Biochemist: What surface does this 63-residue minibinder cover on its target, a STAS domain-containing protein from Shewanella?

The target sequence is: MSKDAIGFGSELTIRNIQDAHHLLSDKLHQNQPLVLDLSGLIKADTAGAQLLFLTYLHCQQQAIPLHWLGTSPELAGQLAALGIMIPGLGSEQ

The starting binder is: SIERLLRRIFKRISKKAKKKWRESADFFEKYFEEEEKKGNGGSAFFKFSKEVNKLRKKVLKEV

The two are predicted to dock like this:
Amino acid sequence: MSKDAIGFGSELTIRNIQDAHHLLSDKLHQNQPLVLDLSGLIKADTAGAQLLFLTYLHCQQQAIPLHWLGTSPELAGQLAALGIMIPGLGSEQ
Amino acid sequence: SIERLLRRIFKRISKKAKKKWRESADFFEKYFEEEEKKGNGGSAFFKFSKEVNKLRKKVLKEV
């Protein structure tokens, strides 16, 4: 049930953000619980942080259960620098 | 509301951070425009992303 996790590989940056947005759009269209696997993520930039923020807001508005798997200090730093707080990111599964 | 959340964020962050928000909003705007030309803009998440992007561009232009 919870093993339909999706990931972005080692980076979530402007270089792959279009592919990541497409992937998320397809998954969110299914309107099923979403598990995002960040365990392999090493590099993130502003675009990546913004994409995750959009994902969080959408799931909250649509009442789609959203779970984060893994942590990324680099992503947490990007979010903090932008003033973005996403419950559960970087601390719990 | 999302607009109120964005206003709270923008009031407390640095000018450098606001510039990053603006740059990413401009990037995503171009991305959404290109995807609509391809016929890809129908998903709920895509439409939501566009609307939030419009809001953040609007709020960044204001105070």

Structural biologist: It covers a mostly helical face that mixes hydrophobic side chains with histidines and glutamines. All structures and outcomes here are computed, and none has been measured. Each design adds swaps to the best binder so far, the template.

Biochemist: Would F28->T + A44->Q + F45->Y be predicted to mature affinity?

Structural biologist: No, it erodes predicted affinity severely, leaving no reliable binding pose. In the template, binder F28 rests on target I17, A47 and Q50, binder A44 grazes target H58, and binder F45 nestles among target residues including L24, L28 and L51. A hydroxyl may suit that leucine-rich pocket poorly, but no swap is isolated.

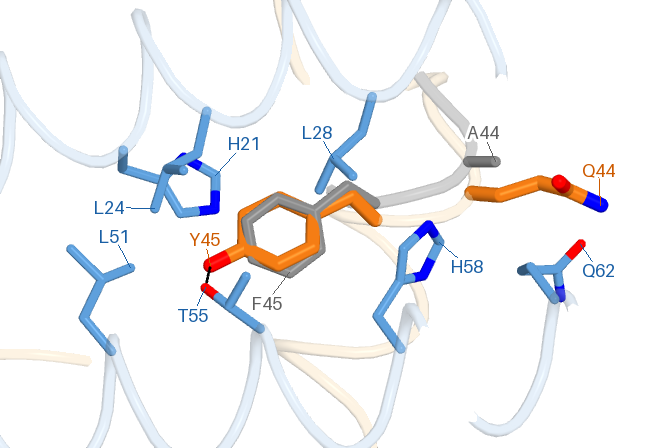
Binder F45->Y + A44->Q near target H21, L24, L28 and H58, with old side chains gray, new ones orange and target residues blue. These views use one predicted model apiece and draw its polar contacts as dashes; the text goes by what most predictions agree on, which may be fewer bonds.

Biochemist: Is the Y31->R + F48->E design expected to bind worse?

Structural biologist: Yes, far worse, and it cannot be placed with confidence. In the template, binder Y31 hydrogen-bonds to target H21 and H22, while binder F48 lies against target L57, H58 and Q61. Charged side chains probably replace that aromatic packing poorly.

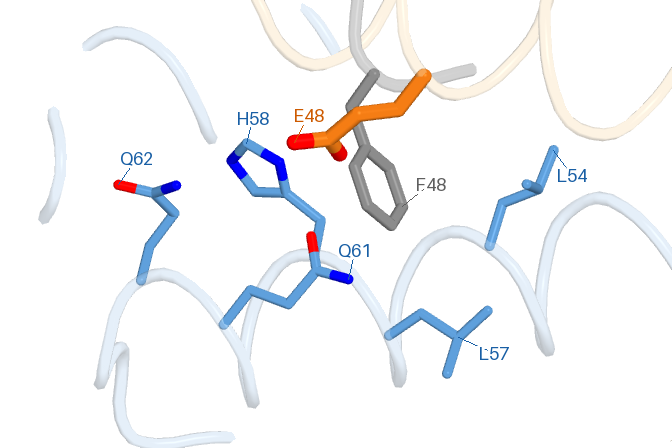
Binder F48->E beside target L57, H58 and Q61.

Biochemist: Does F28->Y + R56->K push predicted affinity up or down?

Structural biologist: Down, a long way. Binder Y28 only brushes target I17, giving up target A47 and Q50, and binder K56 loses arginine's hydrogen bond to target Q50. The hydroxyl may not fit, and lysine may lack the reach.

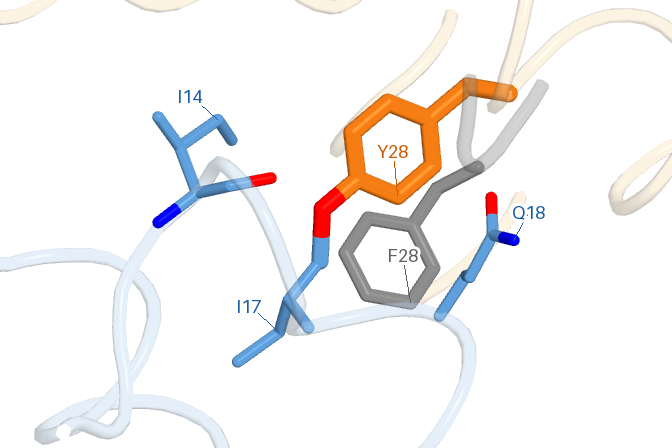
Binder F28->Y near target I14, I17 and Q18, with the old binder overlaid on the new pose.

Biochemist: Would R12->K + F28->V + Y31->R count as affinity-maturing in the predictions?

Structural biologist: No, predicted affinity stays about flat. Binder K12 drops the hydrogen bond to target G83's backbone, and binder V28 makes only glancing contacts. Binder R31 trades bonds to the target histidines for one to target Q18. That and new bonds from binder S24 and E34 may compensate. The template stays.

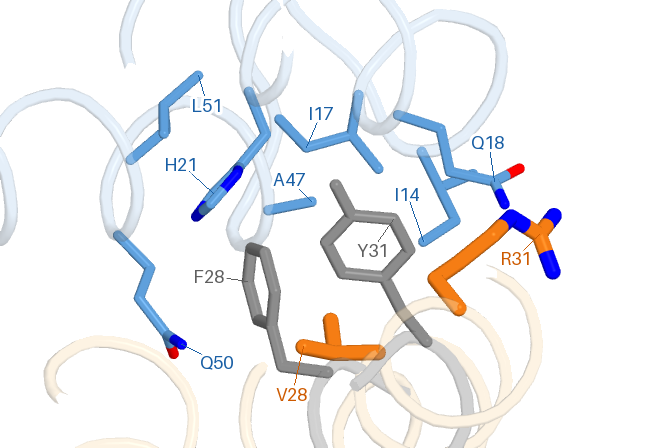
Binder Y31->R + F28->V with target I14, Q18, H21 and Q50.

Biochemist: Is I9->E + R56->K predicted to bind worse?

Structural biologist: Yes, worse. Binder I9, in the first helix, sits against target loop residue G83, which glutamate hardly touches. Binder K56 again loses the bond to target Q50. Either loss could matter.

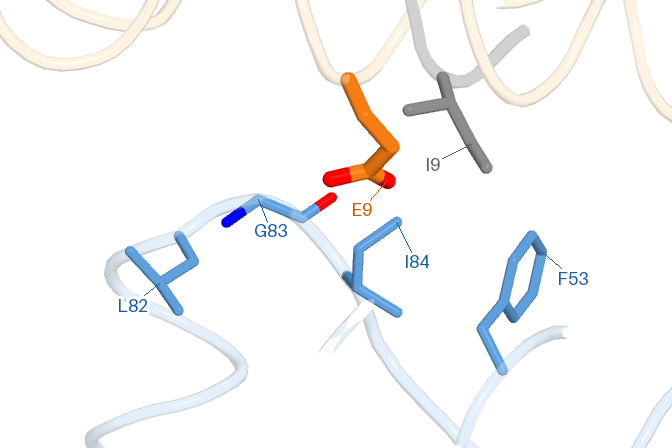
Binder I9->E near target F53, G83 and I84.

Biochemist: I'd welcome your opinion on which way W21->E + S49->Y moves modelled affinity.

Structural biologist: Sharply down, with no credible pose. Binder W21 normally contacts target Q50, F53, L82 and I84 and donates a hydrogen bond to L82's backbone. Glutamate offers neither the broad ring nor the donor. Tyrosine may also crowd the spot where binder S49 bonds to target H21.

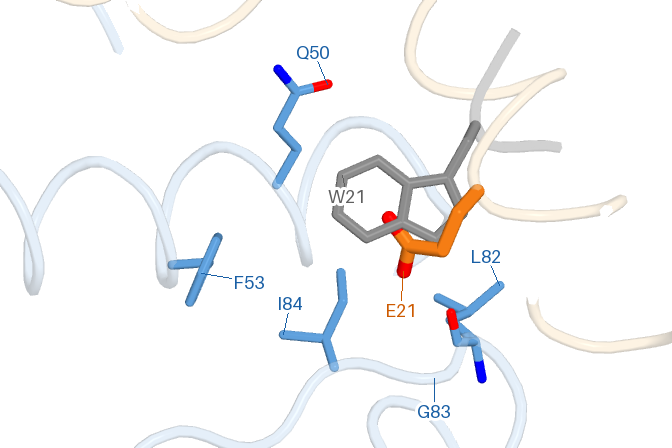
Binder W21->E among target Q50, F53, L82 and I84.

Biochemist: Would F27->L + F45->S be expected to mature affinity?

Structural biologist: No, predicted affinity falls steeply, and no dependable pose emerges. The template's F27 covers target I14 and I17, and its F45 fills the leucine-rich pocket. Small, polar serine would presumably leave that pocket mostly empty.

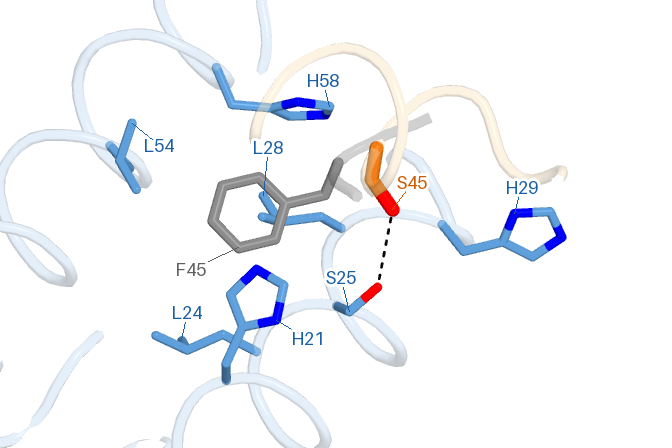
Binder F45->S with target H21, L24, L28 and H58.

Biochemist: Should we expect I9->L + A17->K to bind worse?

Structural biologist: Yes, the prediction is worse. Binder K17 gains a hydrogen bond to the backbone of target A81, which alanine only skims, but binder L9 loosens the contact with target G83. Isoleucine's shape may matter, though the contacts don't fully explain the decline.

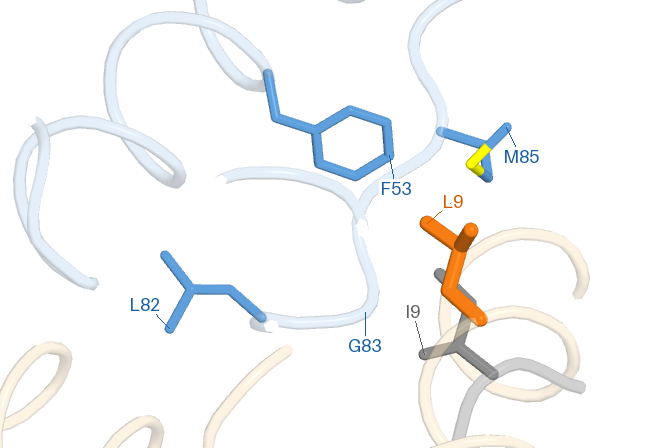
Binder I9->L beside target F53, L82 and G83.

Biochemist: Does F32->M + E35->N + F48->N send computed affinity up or down?

Structural biologist: Far down. Binder M32 loses a faint contact with target H21, and binder N35 loses glutamate's bond to target H22. Binder N48 bonds to target Q61 but abandons the ring's packing against target L57 and H58, apparently a poor trade.

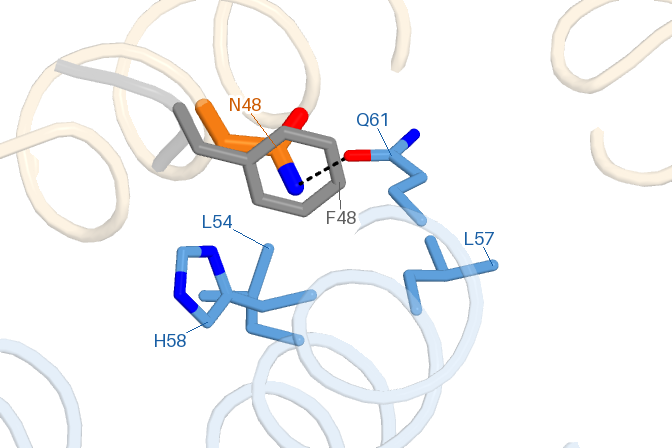
Binder F48->N near target L57, H58 and Q61.

Biochemist: Would L5->V + F45->L + F48->Y be a predicted affinity gain?

Structural biologist: No, a large loss. Binder V5 scarcely reaches target F53, which leucine leans on. Binder L45 stays in the pocket but loses target L51, L54 and T55, and binder Y48 loses target Q61. Hydrophobic character without the same reach seems insufficient.

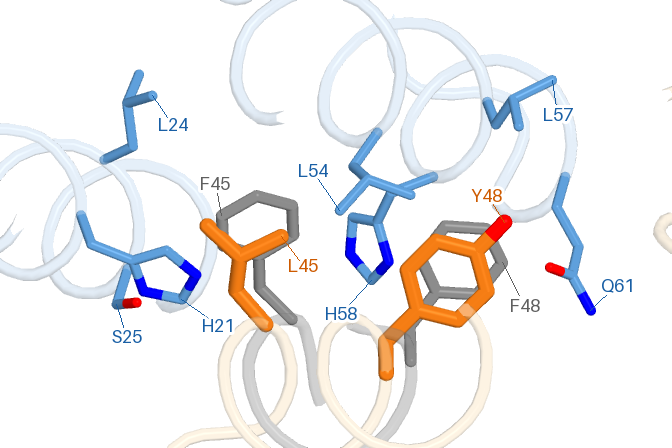
Binder F45->L + F48->Y with target H21, L24, L57 and H58.

Biochemist: Is Y31->F + G41->S + S49->N modelled to bind worse?

Structural biologist: No, better, and it becomes the template. Binder F31 gives up the bonds to target H21 and H22 but adds packing against target I17. Binder N49 keeps serine's bond to target H21 and also reaches target L54. Binder S41, in a loop, makes no lasting contact. Closer packing may help, but the swaps share the credit.

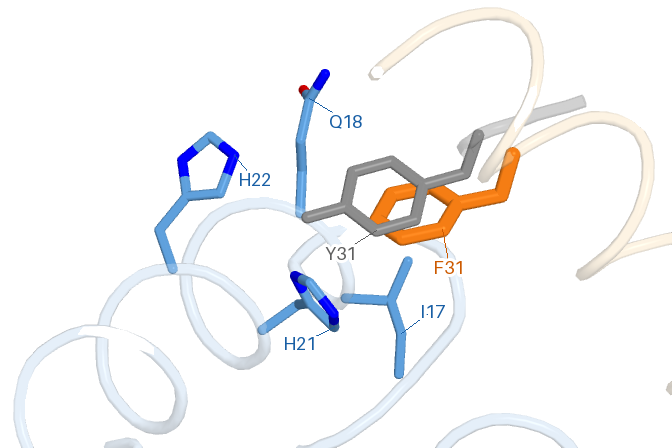
Binder Y31->F beside target I17, Q18, H21 and H22.

Biochemist: Which way does R12->K + F28->W + R56->I push predicted affinity?

Structural biologist: Steeply down, with no trustworthy pose. It removes the binder arginines that bond to target G83 and Q50. It also puts tryptophan where binder F28 fits against target I17, A47, Q50 and L51, possibly too tight a space.

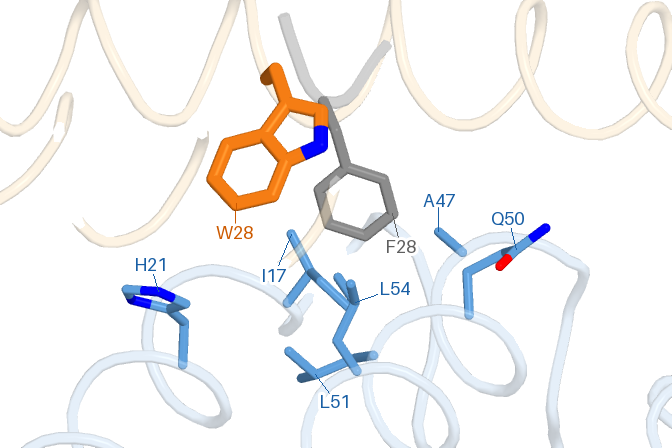
Binder F28->W near target I17, A47, Q50 and L51, overlaid on the template's pose.

Biochemist: Would F31->Y + R56->I be considered affinity-maturing?

Structural biologist: Yes, it matures predicted affinity, and this is the new template. The restored binder Y31 lies against target Q18 and H21 without its earlier hydrogen bonds. Binder I56 packs against target Q50 instead of bonding to it. Elsewhere, binder I9 gains target F53, and binder K20 and S24 gain target T46, so added packing may outweigh lost hydrogen bonds.

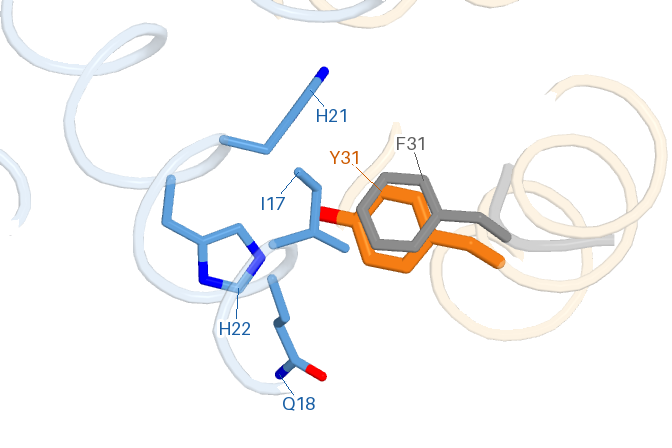
Binder F31->Y with target I17, Q18, H21 and H22.

Biochemist: Is the I13->L + F28->W design expected to bind worse?

Structural biologist: Yes, much worse, without a convincing pose. Binder I13 is a loop residue that only skirts target A81, L82 and G83. Tryptophan at binder position 28 now accompanies this result twice, which suggests crowding against target I17, A47 and Q50.

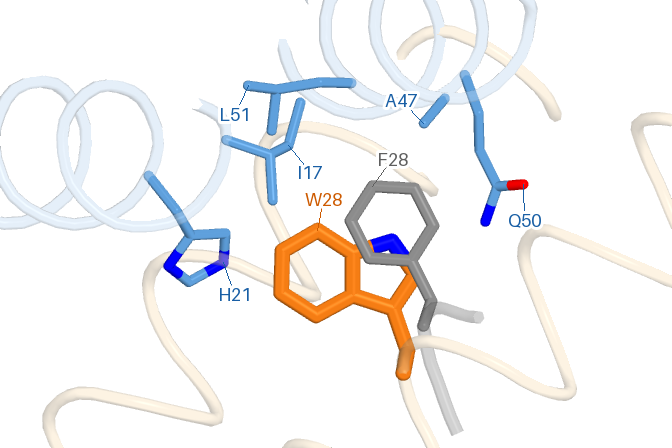
Binder F28->W beside target I17, A47 and Q50, overlaid on the template's pose.

Biochemist: In your view, does F28->M + F46->W raise or lower modelled affinity?

Structural biologist: Neither, it seems, so the template stands. Binder M28 keeps only target I17, and binder W46 loses phenylalanine's contact with target H21, which binder N49 now packs against. Flexible methionine may be accommodated where a larger ring is not.

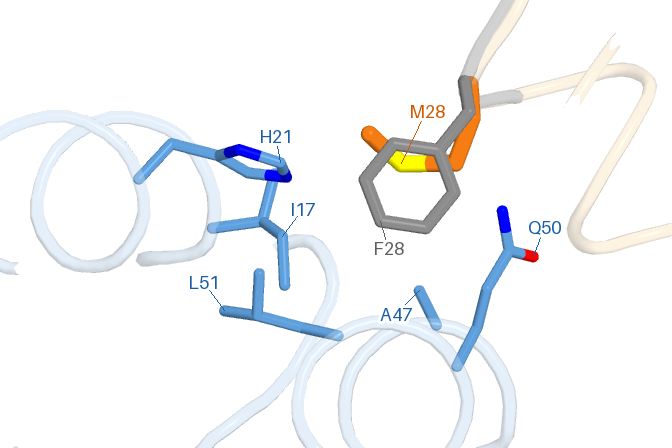
Binder F28->M near target I17, H21, A47 and Q50.

Biochemist: Would Y31->S + F48->W mature the predicted affinity?

Structural biologist: No, it erodes it badly. Binder S31 bonds to target Q18 but loses the ring's packing against target Q18 and H21. Binder W48 retains target L54, L57 and H58 but loses Q61, and binder L5 slips off target F53. Lost packing is the likely cost.

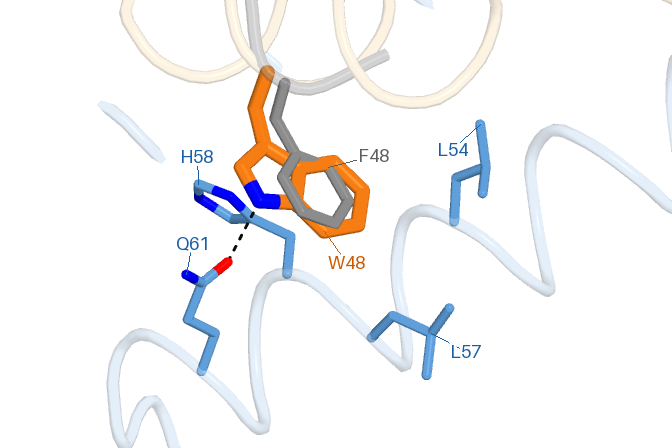
Binder F48->W with target L54, L57, H58 and Q61.

Biochemist: Is I9->V + F28->L + F45->Y predicted to bind worse?

Structural biologist: Yes, far worse, and its placement is uncertain. The swaps shrink binder I9, which meets target F53 and G83, and binder F28, which meets target I17, A47 and Q50. Tyrosine again brings a hydroxyl to the leucine-rich pocket, a plausible but unproven cause.

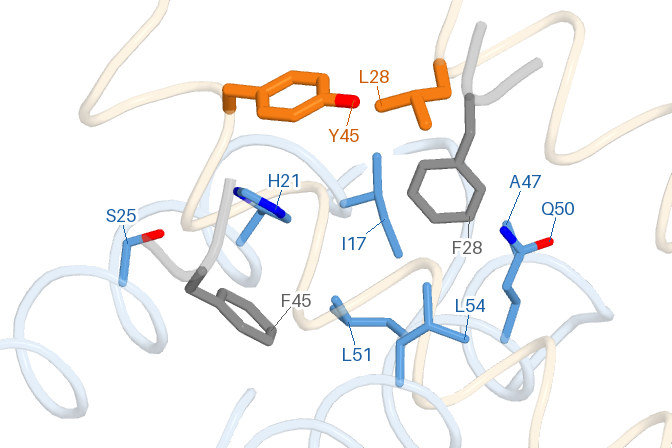
Binder F45->Y + F28->L near target I17, H21, S25 and L51, overlaid on the template's pose.

Biochemist: Which design is best overall?

Structural biologist: The one carrying G41->S + S49->N + R56->I, with binder position 31 back to tyrosine. Its predicted interface is confident and ranks far above the starting one.

Its sequence is: SIERLLRRIFKRISKKAKKKWRESADFFEKYFEEEEKKGNSGSAFFKFNKEVNKLIKKVLKEV

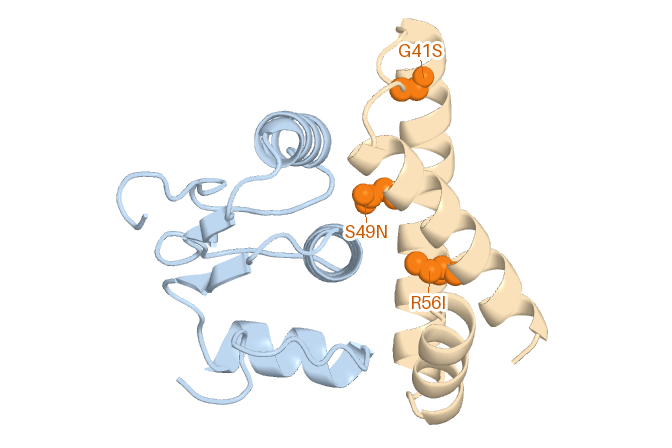
The final complex, with the target pale blue, the binder pale orange and side chains that differ from the start as orange spheres.

Biochemist: So what does this target want from a binder?

Structural biologist: The predictions favor well-fitted aromatic packing, though every swap comes with others, so each preference is an inference. On the binder's third helix, they favor F45 in the target's leucine-rich pocket and F48 against target L57, H58 and Q61. On its second, they favor W21 by target F53 and L82, F27 and F28 around target I17, and tyrosine or phenylalanine at 31 over target Q18 and H21. Around that core, they favor binder I9 by target G83, binder N49 against target L54 and binder I56 against target Q50.

They argue against replacing binder F45 or F48, even with similar residues, and against glutamate at binder positions 9 or 21. Binder position 28 can accept valine or methionine in some combinations, but designs with tyrosine or tryptophan there fare badly. Several hydrogen bonds appear dispensable, and gaining one is no guarantee of making up for lost packing.